User: What surface does this nanobody cover on its target, an SMI1/KNR4 family protein from an unclassified Ruminococcus?

Target: MNIAEKYMTDMELNEPSNPLEINKTEDKLKIKFPEQYKKFLLSHNGAEGSIGENSYLVIWSIEDIISLNEEYGVFEFTPEILYFGSDGGDMAYAFDRRNSAVKIVEIPFESISVNDAVTLSDDFDDFIKLIYNR

Starting nanobody: QVQLQESGGGLVQAGDSLRLSCTTSGSISSFVAMGWFRQAPGEEREFGASIRRNGVTNYADSVKGRFTISRDNAKNTVYLQMNSLKAEDTAVYYCAAGQNYNRPFKTSPDYWGQGTQVTVSS

Structure prediction before any mutation:
Amino acid sequence: MNIAEKYMTDMELNEPSNPLEINKTEDKLKIKFPEQYKKFLLSHNGAEGSIGENSYLVIWSIEDIISLNEEYGVFEFTPEILYFGSDGGDMAYAFDRRNSAVKIVEIPFESISVNDAVTLSDDFDDFIKLIYNR
Amino acid sequence: QVQLQESGGGLVQAGDSLRLSCTTSGSISSFVAMGWFRQAPGEEREFGASIRRNGVTNYADSVKGRFTISRDNAKNTVYLQMNSLKAEDTAVYYCAAGQNYNRPFKTSPDYWGQGTQVTVSS
């Protein structure tokens, strides 16, 4: 049972991403996305809705990643952090690439400092489980 | 009801400056972004400039260095200072606002003003 079938049953799940668009985005950003995240995008190019009993989750489509990160000043102020979604409110969810192993963090959208980031999990699937169980 | 009211448009000569204003009916700090788009005759509306609640600004390449977006929260007003105007800057300028961090402001603002005409004679 994949992560979406188990934890994301109340969410609106998008159609699969274009694999070429994922590759283009990685090339333009000069990064490698976590494999679990790419696997999710290949099945669902984003998602939005209630998750678990207490949480809301937005995962952006791959086509929006660069423009949204540019709009929030990520490339200027927090370039080791890459936003990929949110709680539907003021908190972004992001990949934190400051260390050799990519982690997932939450950070306020209005922050311009990596010091405001709070580590949530070591990988994408555990991130989904964590938000589900909040 | 959110209402955005532009002012300051007009006819100017190439090389001149102009300042547009946009006043909102509610608190400007309730928006996550505000900005300006423009639409030249026969063209699609295009992004010009934006300012986020935290003060981060973004500009289209065509106006970067010539236009400056700013705001005055006490007056619930966003400004677009347009310097070194060119004939290609002739357009209707629209104020816009966004309330959702998950929607790209550059392509999907939530609210629009009525527009103000800027005409630059060469």

Model: It covers an acidic, partly aromatic patch, including the target's helical residues L68, E71, Y72 and F77, strand residues V58 and S86, and loop residues W60, D90, F109 and E110. The binder reaches it through CDR2 and CDR3. Numbering runs sequentially along each chain, without an antibody scheme. All structures and effects on binding here are a model's predictions, plausible perhaps, but unmeasured.

User: What do the binder replacements N58G and R103G do in the first trial?

Model: They are predicted to diminish binding greatly. Originally, N58 hydrogen-bonds to the backbone of target E71, while R103 only grazes target L68. The variant cannot be placed reliably. Two glycines may loosen the loops, but their effects cannot be separated.

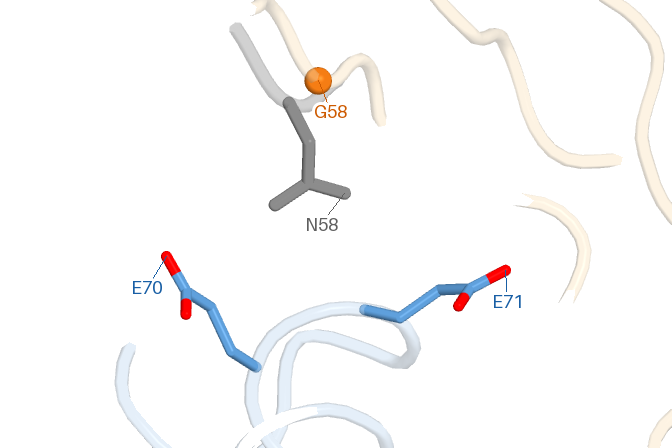
N58G beside target E70 and E71, with the old side chain gray, the new one orange and target residues blue. Only one of the repeated predictions is pictured each time, with dashes for its possible hydrogen bonds; a bond that most other predictions lack is treated as absent in the text.

User: What about N102K with F105V?

Model: This pair scores far below the start. N102 lies against target V58 and hydrogen-bonds to target W60 and S86, while the F105 backbone bonds to target E71. No dependable arrangement emerges afterward. Lysine may be too long for asparagine's niche, though valine could also contribute.

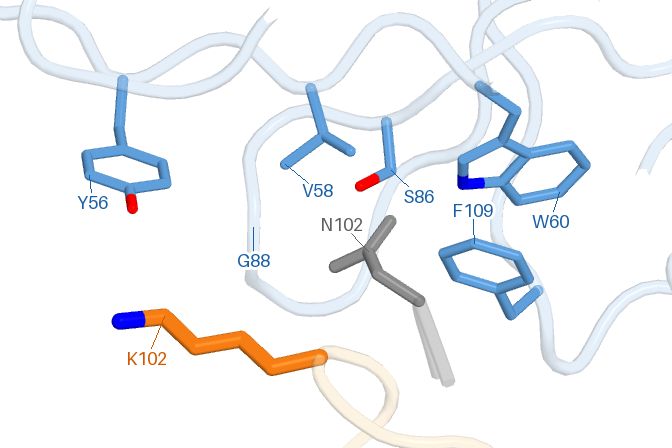
N102K among target V58, W60 and S86.

User: And N102G with P104S?

Model: The modelled interaction gets stronger, and this becomes the working design. G102 gives up asparagine's contacts, but its backbone and that of R103 now bond to target Y72. S104 trades proline's packing against target L68 for a hydrogen bond to target E71. These gains apparently outweigh Y101 losing target Y72 and K106 losing its salt bridge to target E70.

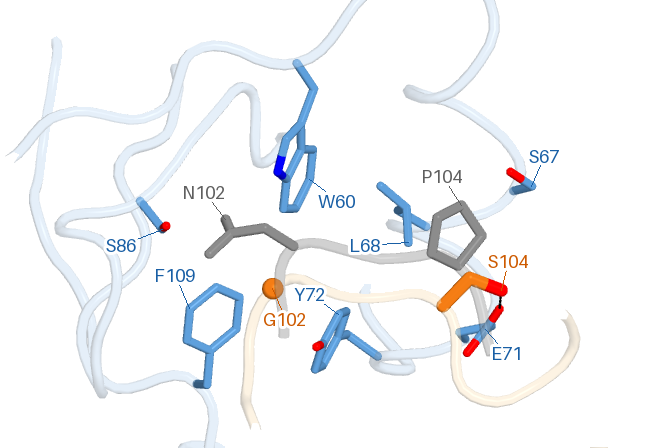
N102G and P104S with target W60, L68, E71, Y72 and S86.

User: How do Y101D and S104Y fare on that background?

Model: They are expected to reduce affinity sharply, and the binder's position becomes uncertain. Y101 had rested on target G89, D90, F109 and E110, hydrogen-bonding to the last. Aspartate plausibly brings repulsion to that acidic patch, while tyrosine at 104 replaces the small hydrogen-bond partner of target E71.

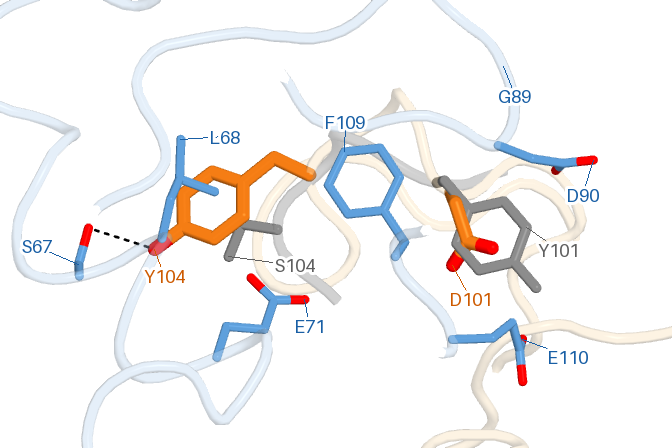
Y101D and S104Y with target E71, D90, F109 and E110.

User: What does F105Q do alone?

Model: It scores far below the working design. The backbone bond to target E71 survives, but the binder shifts, losing R52's hydrogen bond to target Y72 and K106's packing against target E71. The phenyl ring may therefore support the loop's shape.

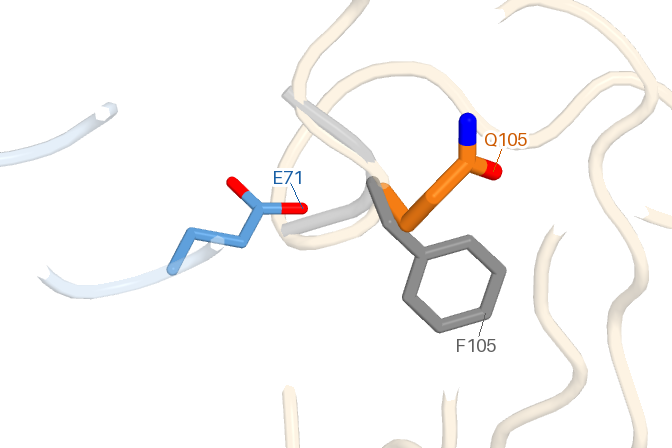
F105Q next to target E71.

User: Suppose G102N is combined with S104Y?

Model: That is expected to be a much weaker binder. N102 regains target V58 and S86, and Y104 swaps serine's hydrogen bond for packing against target S67, L68 and E71. Target Y72 gains a bond from Y101 but loses those from binder positions 52, 102 and 103. Since the start accommodates N102, tyrosine's bulk is the likelier problem.

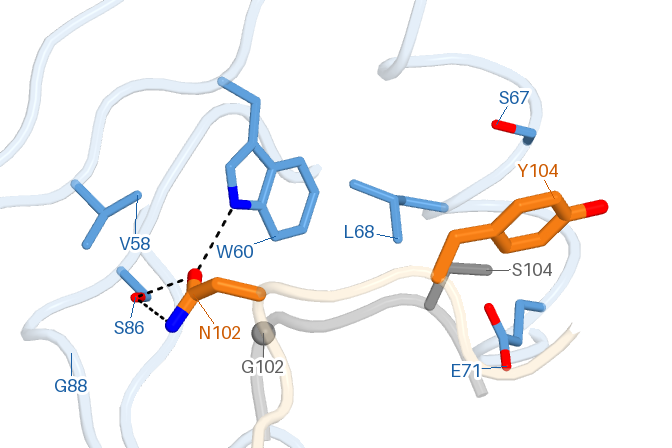
G102N and S104Y with target V58, S67, L68, E71 and S86.

User: What comes of Y101K plus F105W?

Model: The modelled interaction gets far weaker, with no trustworthy placement. Lysine complements the target's charge but lacks the ring that lay across target D90 and F109. Tryptophan may be too large at 105, where the backbone had bonded to target E71. Either could be responsible.

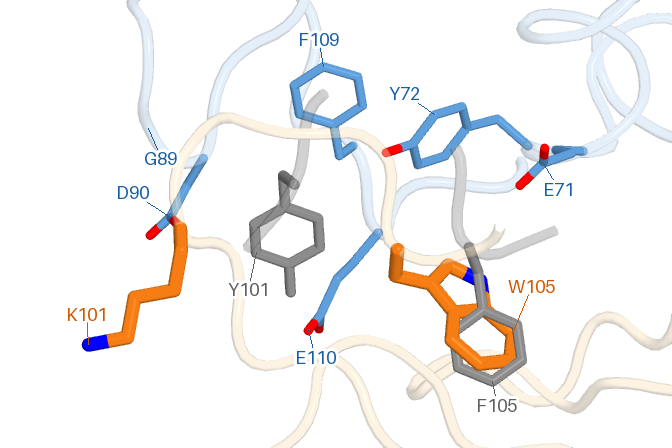
Y101K and F105W laid onto the earlier design's pose, near target E71, D90, F109 and E110.

User: How does the N58T trial go?

Model: It scores below the working design. Asparagine touches target E71 and bonds to its backbone, whereas threonine hardly reaches it, probably because it is shorter. Binder R52 also switches a hydrogen bond from target Y72 to the E71 backbone.

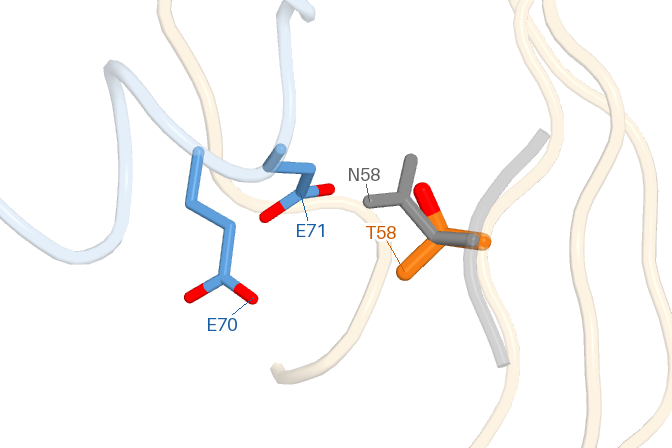
N58T beside target E70 and E71.

User: And V32I, in CDR1?

Model: It is predicted to boost binding and is carried forward. Valine has no steady target contact, while isoleucine brushes target E110, and binder V56 gains packing against target G73. The extra carbon may help settle neighboring loops, though these contacts explain little.

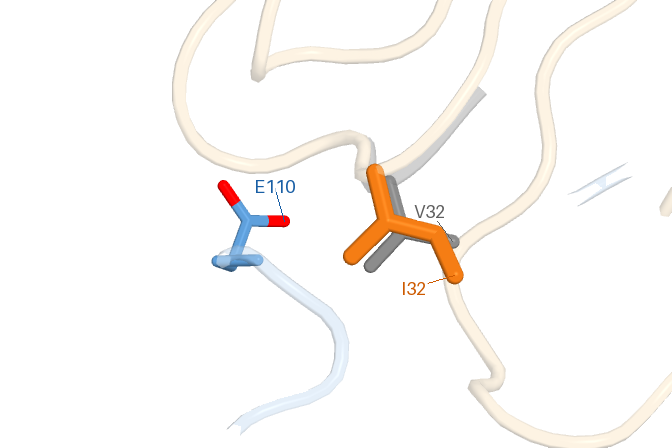
V32I near target E110.

User: What happens with N54S?

Model: Affinity is expected to drop. Both side chains rest against target E110, but only asparagine hydrogen-bonds to its backbone. Serine is polar too, so the difference is probably reach and geometry.

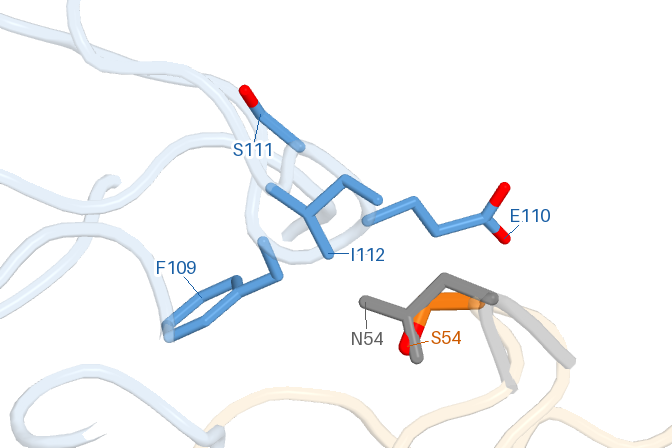
N54S beside target F109, E110, S111 and I112.

User: How about N58H with R103I?

Model: Together they score far below the working design. H58 still touches target E71 but bonds to the backbone of target E70 instead. I103 only skims target L68 and Y72, losing the backbone bond to Y72. R52's bond to target Y72 moves to the E71 backbone, and binder V56 leaves target G73. Neither replacement can be blamed alone.

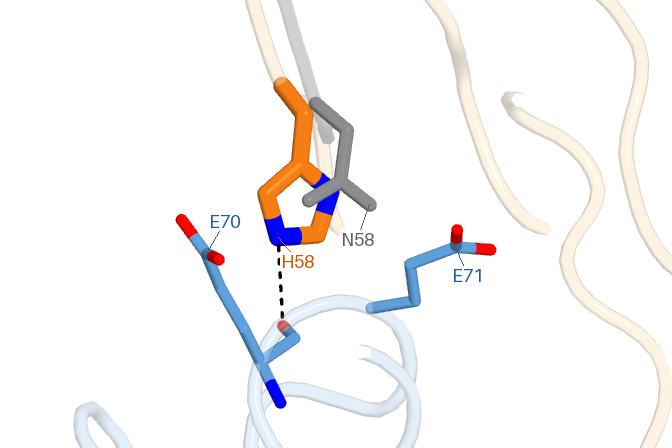
N58H with target E70 and E71.

User: What do R52L and G102N give?

Model: They are expected to enhance affinity, and both enter the working design. L52 keeps packing against target Y72, though arginine's hydrogen bond there and its salt bridge to target E71 disappear. N102 exchanges glycine's bond to target Y72 for packing against target V58 and bonds to target W60 and S86.

Binder R53 gains a salt bridge to target D90, and Y101 recovers target Y72 while losing packing against target G89 and E110. Leucine may let these neighbors settle better, but the credit belongs to the pair.

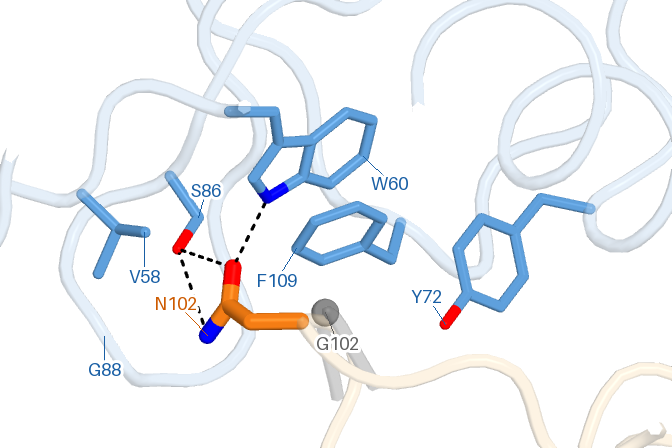
G102N among target V58, W60, Y72 and S86.

User: What is the effect of I32Y?

Model: It is predicted to diminish binding. Tyrosine packs against target Y72, which isoleucine now only grazes, but R53 loses its salt bridge to target D90. The larger ring may gain its contact by disturbing a more useful one.

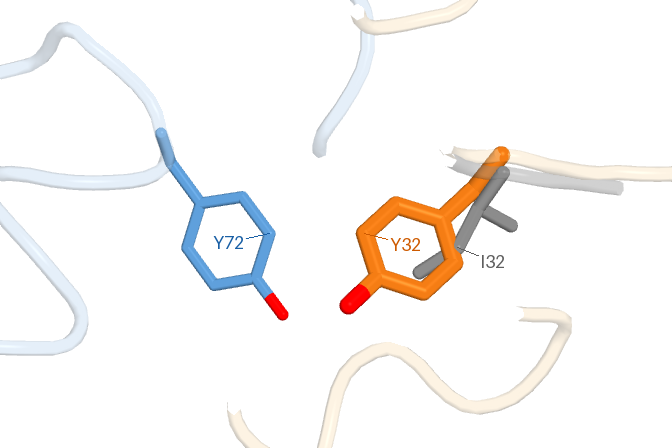
I32Y next to target Y72.

User: And N54V with S104F?

Model: This is expected to be a far weaker binder, and its placement is unresolved. N54 had bonded to the backbone of target E110, and S104 to target E71. Neither hydrophobic side chain can make such bonds, which plausibly explains the result.

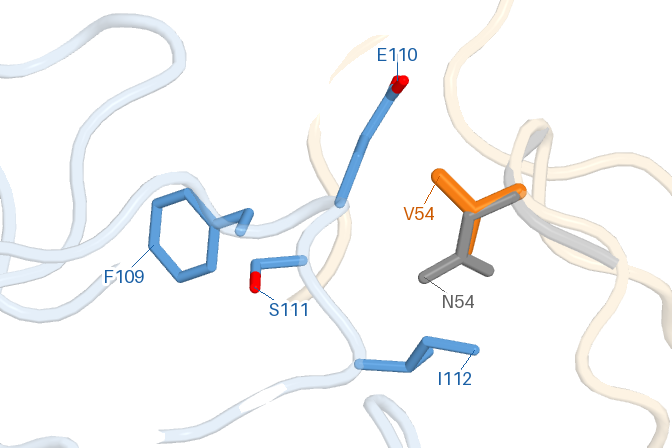
N54V laid onto the earlier design's pose, near target F109, E110 and I112.

User: How do N54H and S104L compare with the working design?

Model: They score far below it. H54 stays against target E110 without the backbone bond, and L104 replaces serine's bond with packing against target S67, L68 and E71. R53 also loses target D90. Added packing seems a poor substitute for these polar contacts.

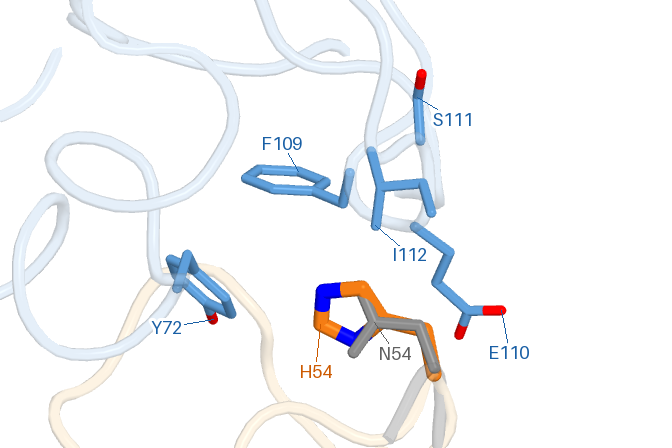
N54H with target Y72, F109, E110 and I112.

User: What about R53S with N102S?

Model: The modelled interaction gets weaker. S53 offers a hydrogen bond to target E110 in place of arginine's salt bridges to target D90 and E110. S102 still reaches target V58, W60 and S86, so the lost charge is the likelier cause, though it is not isolated.

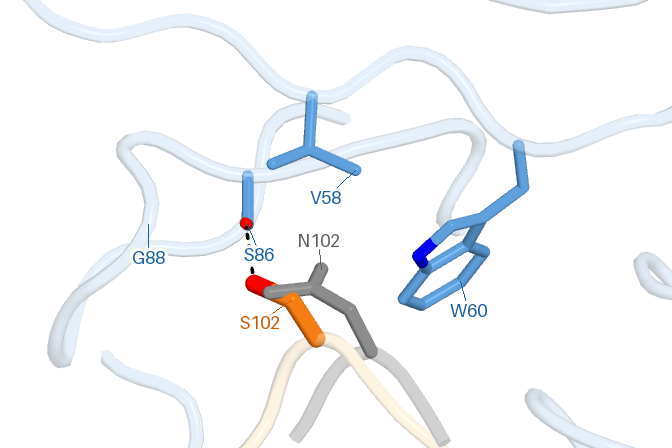
N102S among target V58, W60, S86 and G88.

User: Which design comes out best overall?

Model: The one carrying V32I, R52L and P104S, with position 102 back to asparagine. It scores far above the start, and its interface is predicted with confidence.

Final nanobody: QVQLQESGGGLVQAGDSLRLSCTTSGSISSFIAMGWFRQAPGEEREFGASILRNGVTNYADSVKGRFTISRDNAKNTVYLQMNSLKAEDTAVYYCAAGQNYNRSFKTSPDYWGQGTQVTVSS

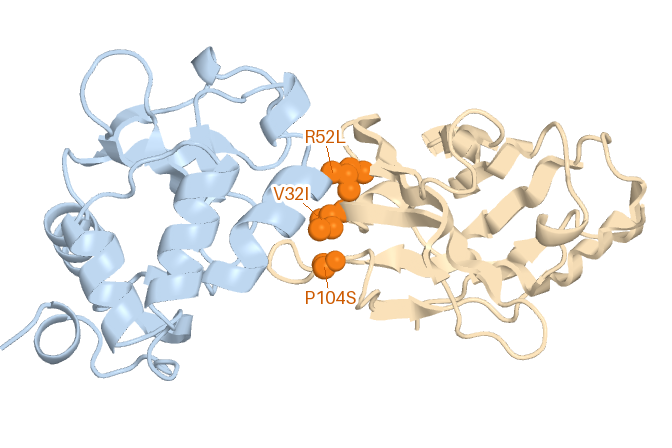
The whole final complex, with the target pale blue, the binder pale orange and side chains that differ from the start as orange spheres.

User: So what does this target want from a binder?

Model: The predictions favor well-placed polar groups around aromatic packing. In CDR3, that means tyrosine at 101 against target Y72, D90 and F109, asparagine at 102 for target W60 and S86, a small hydroxyl at 104 for target E71, and phenylalanine at 105, probably as loop support.

In CDR2, they favor leucine at 52 alongside N102, a positive charge at 53 facing target D90 and E110, and asparagines at 54 and 58 that reach the target's backbone. At 32, isoleucine is preferred over valine or tyrosine.

They argue against shortening the asparagines at 54 and 58, replacing the rings at 101 and 105, or adding bulk at 104, although the evidence at 101 and 104 comes only from paired replacements.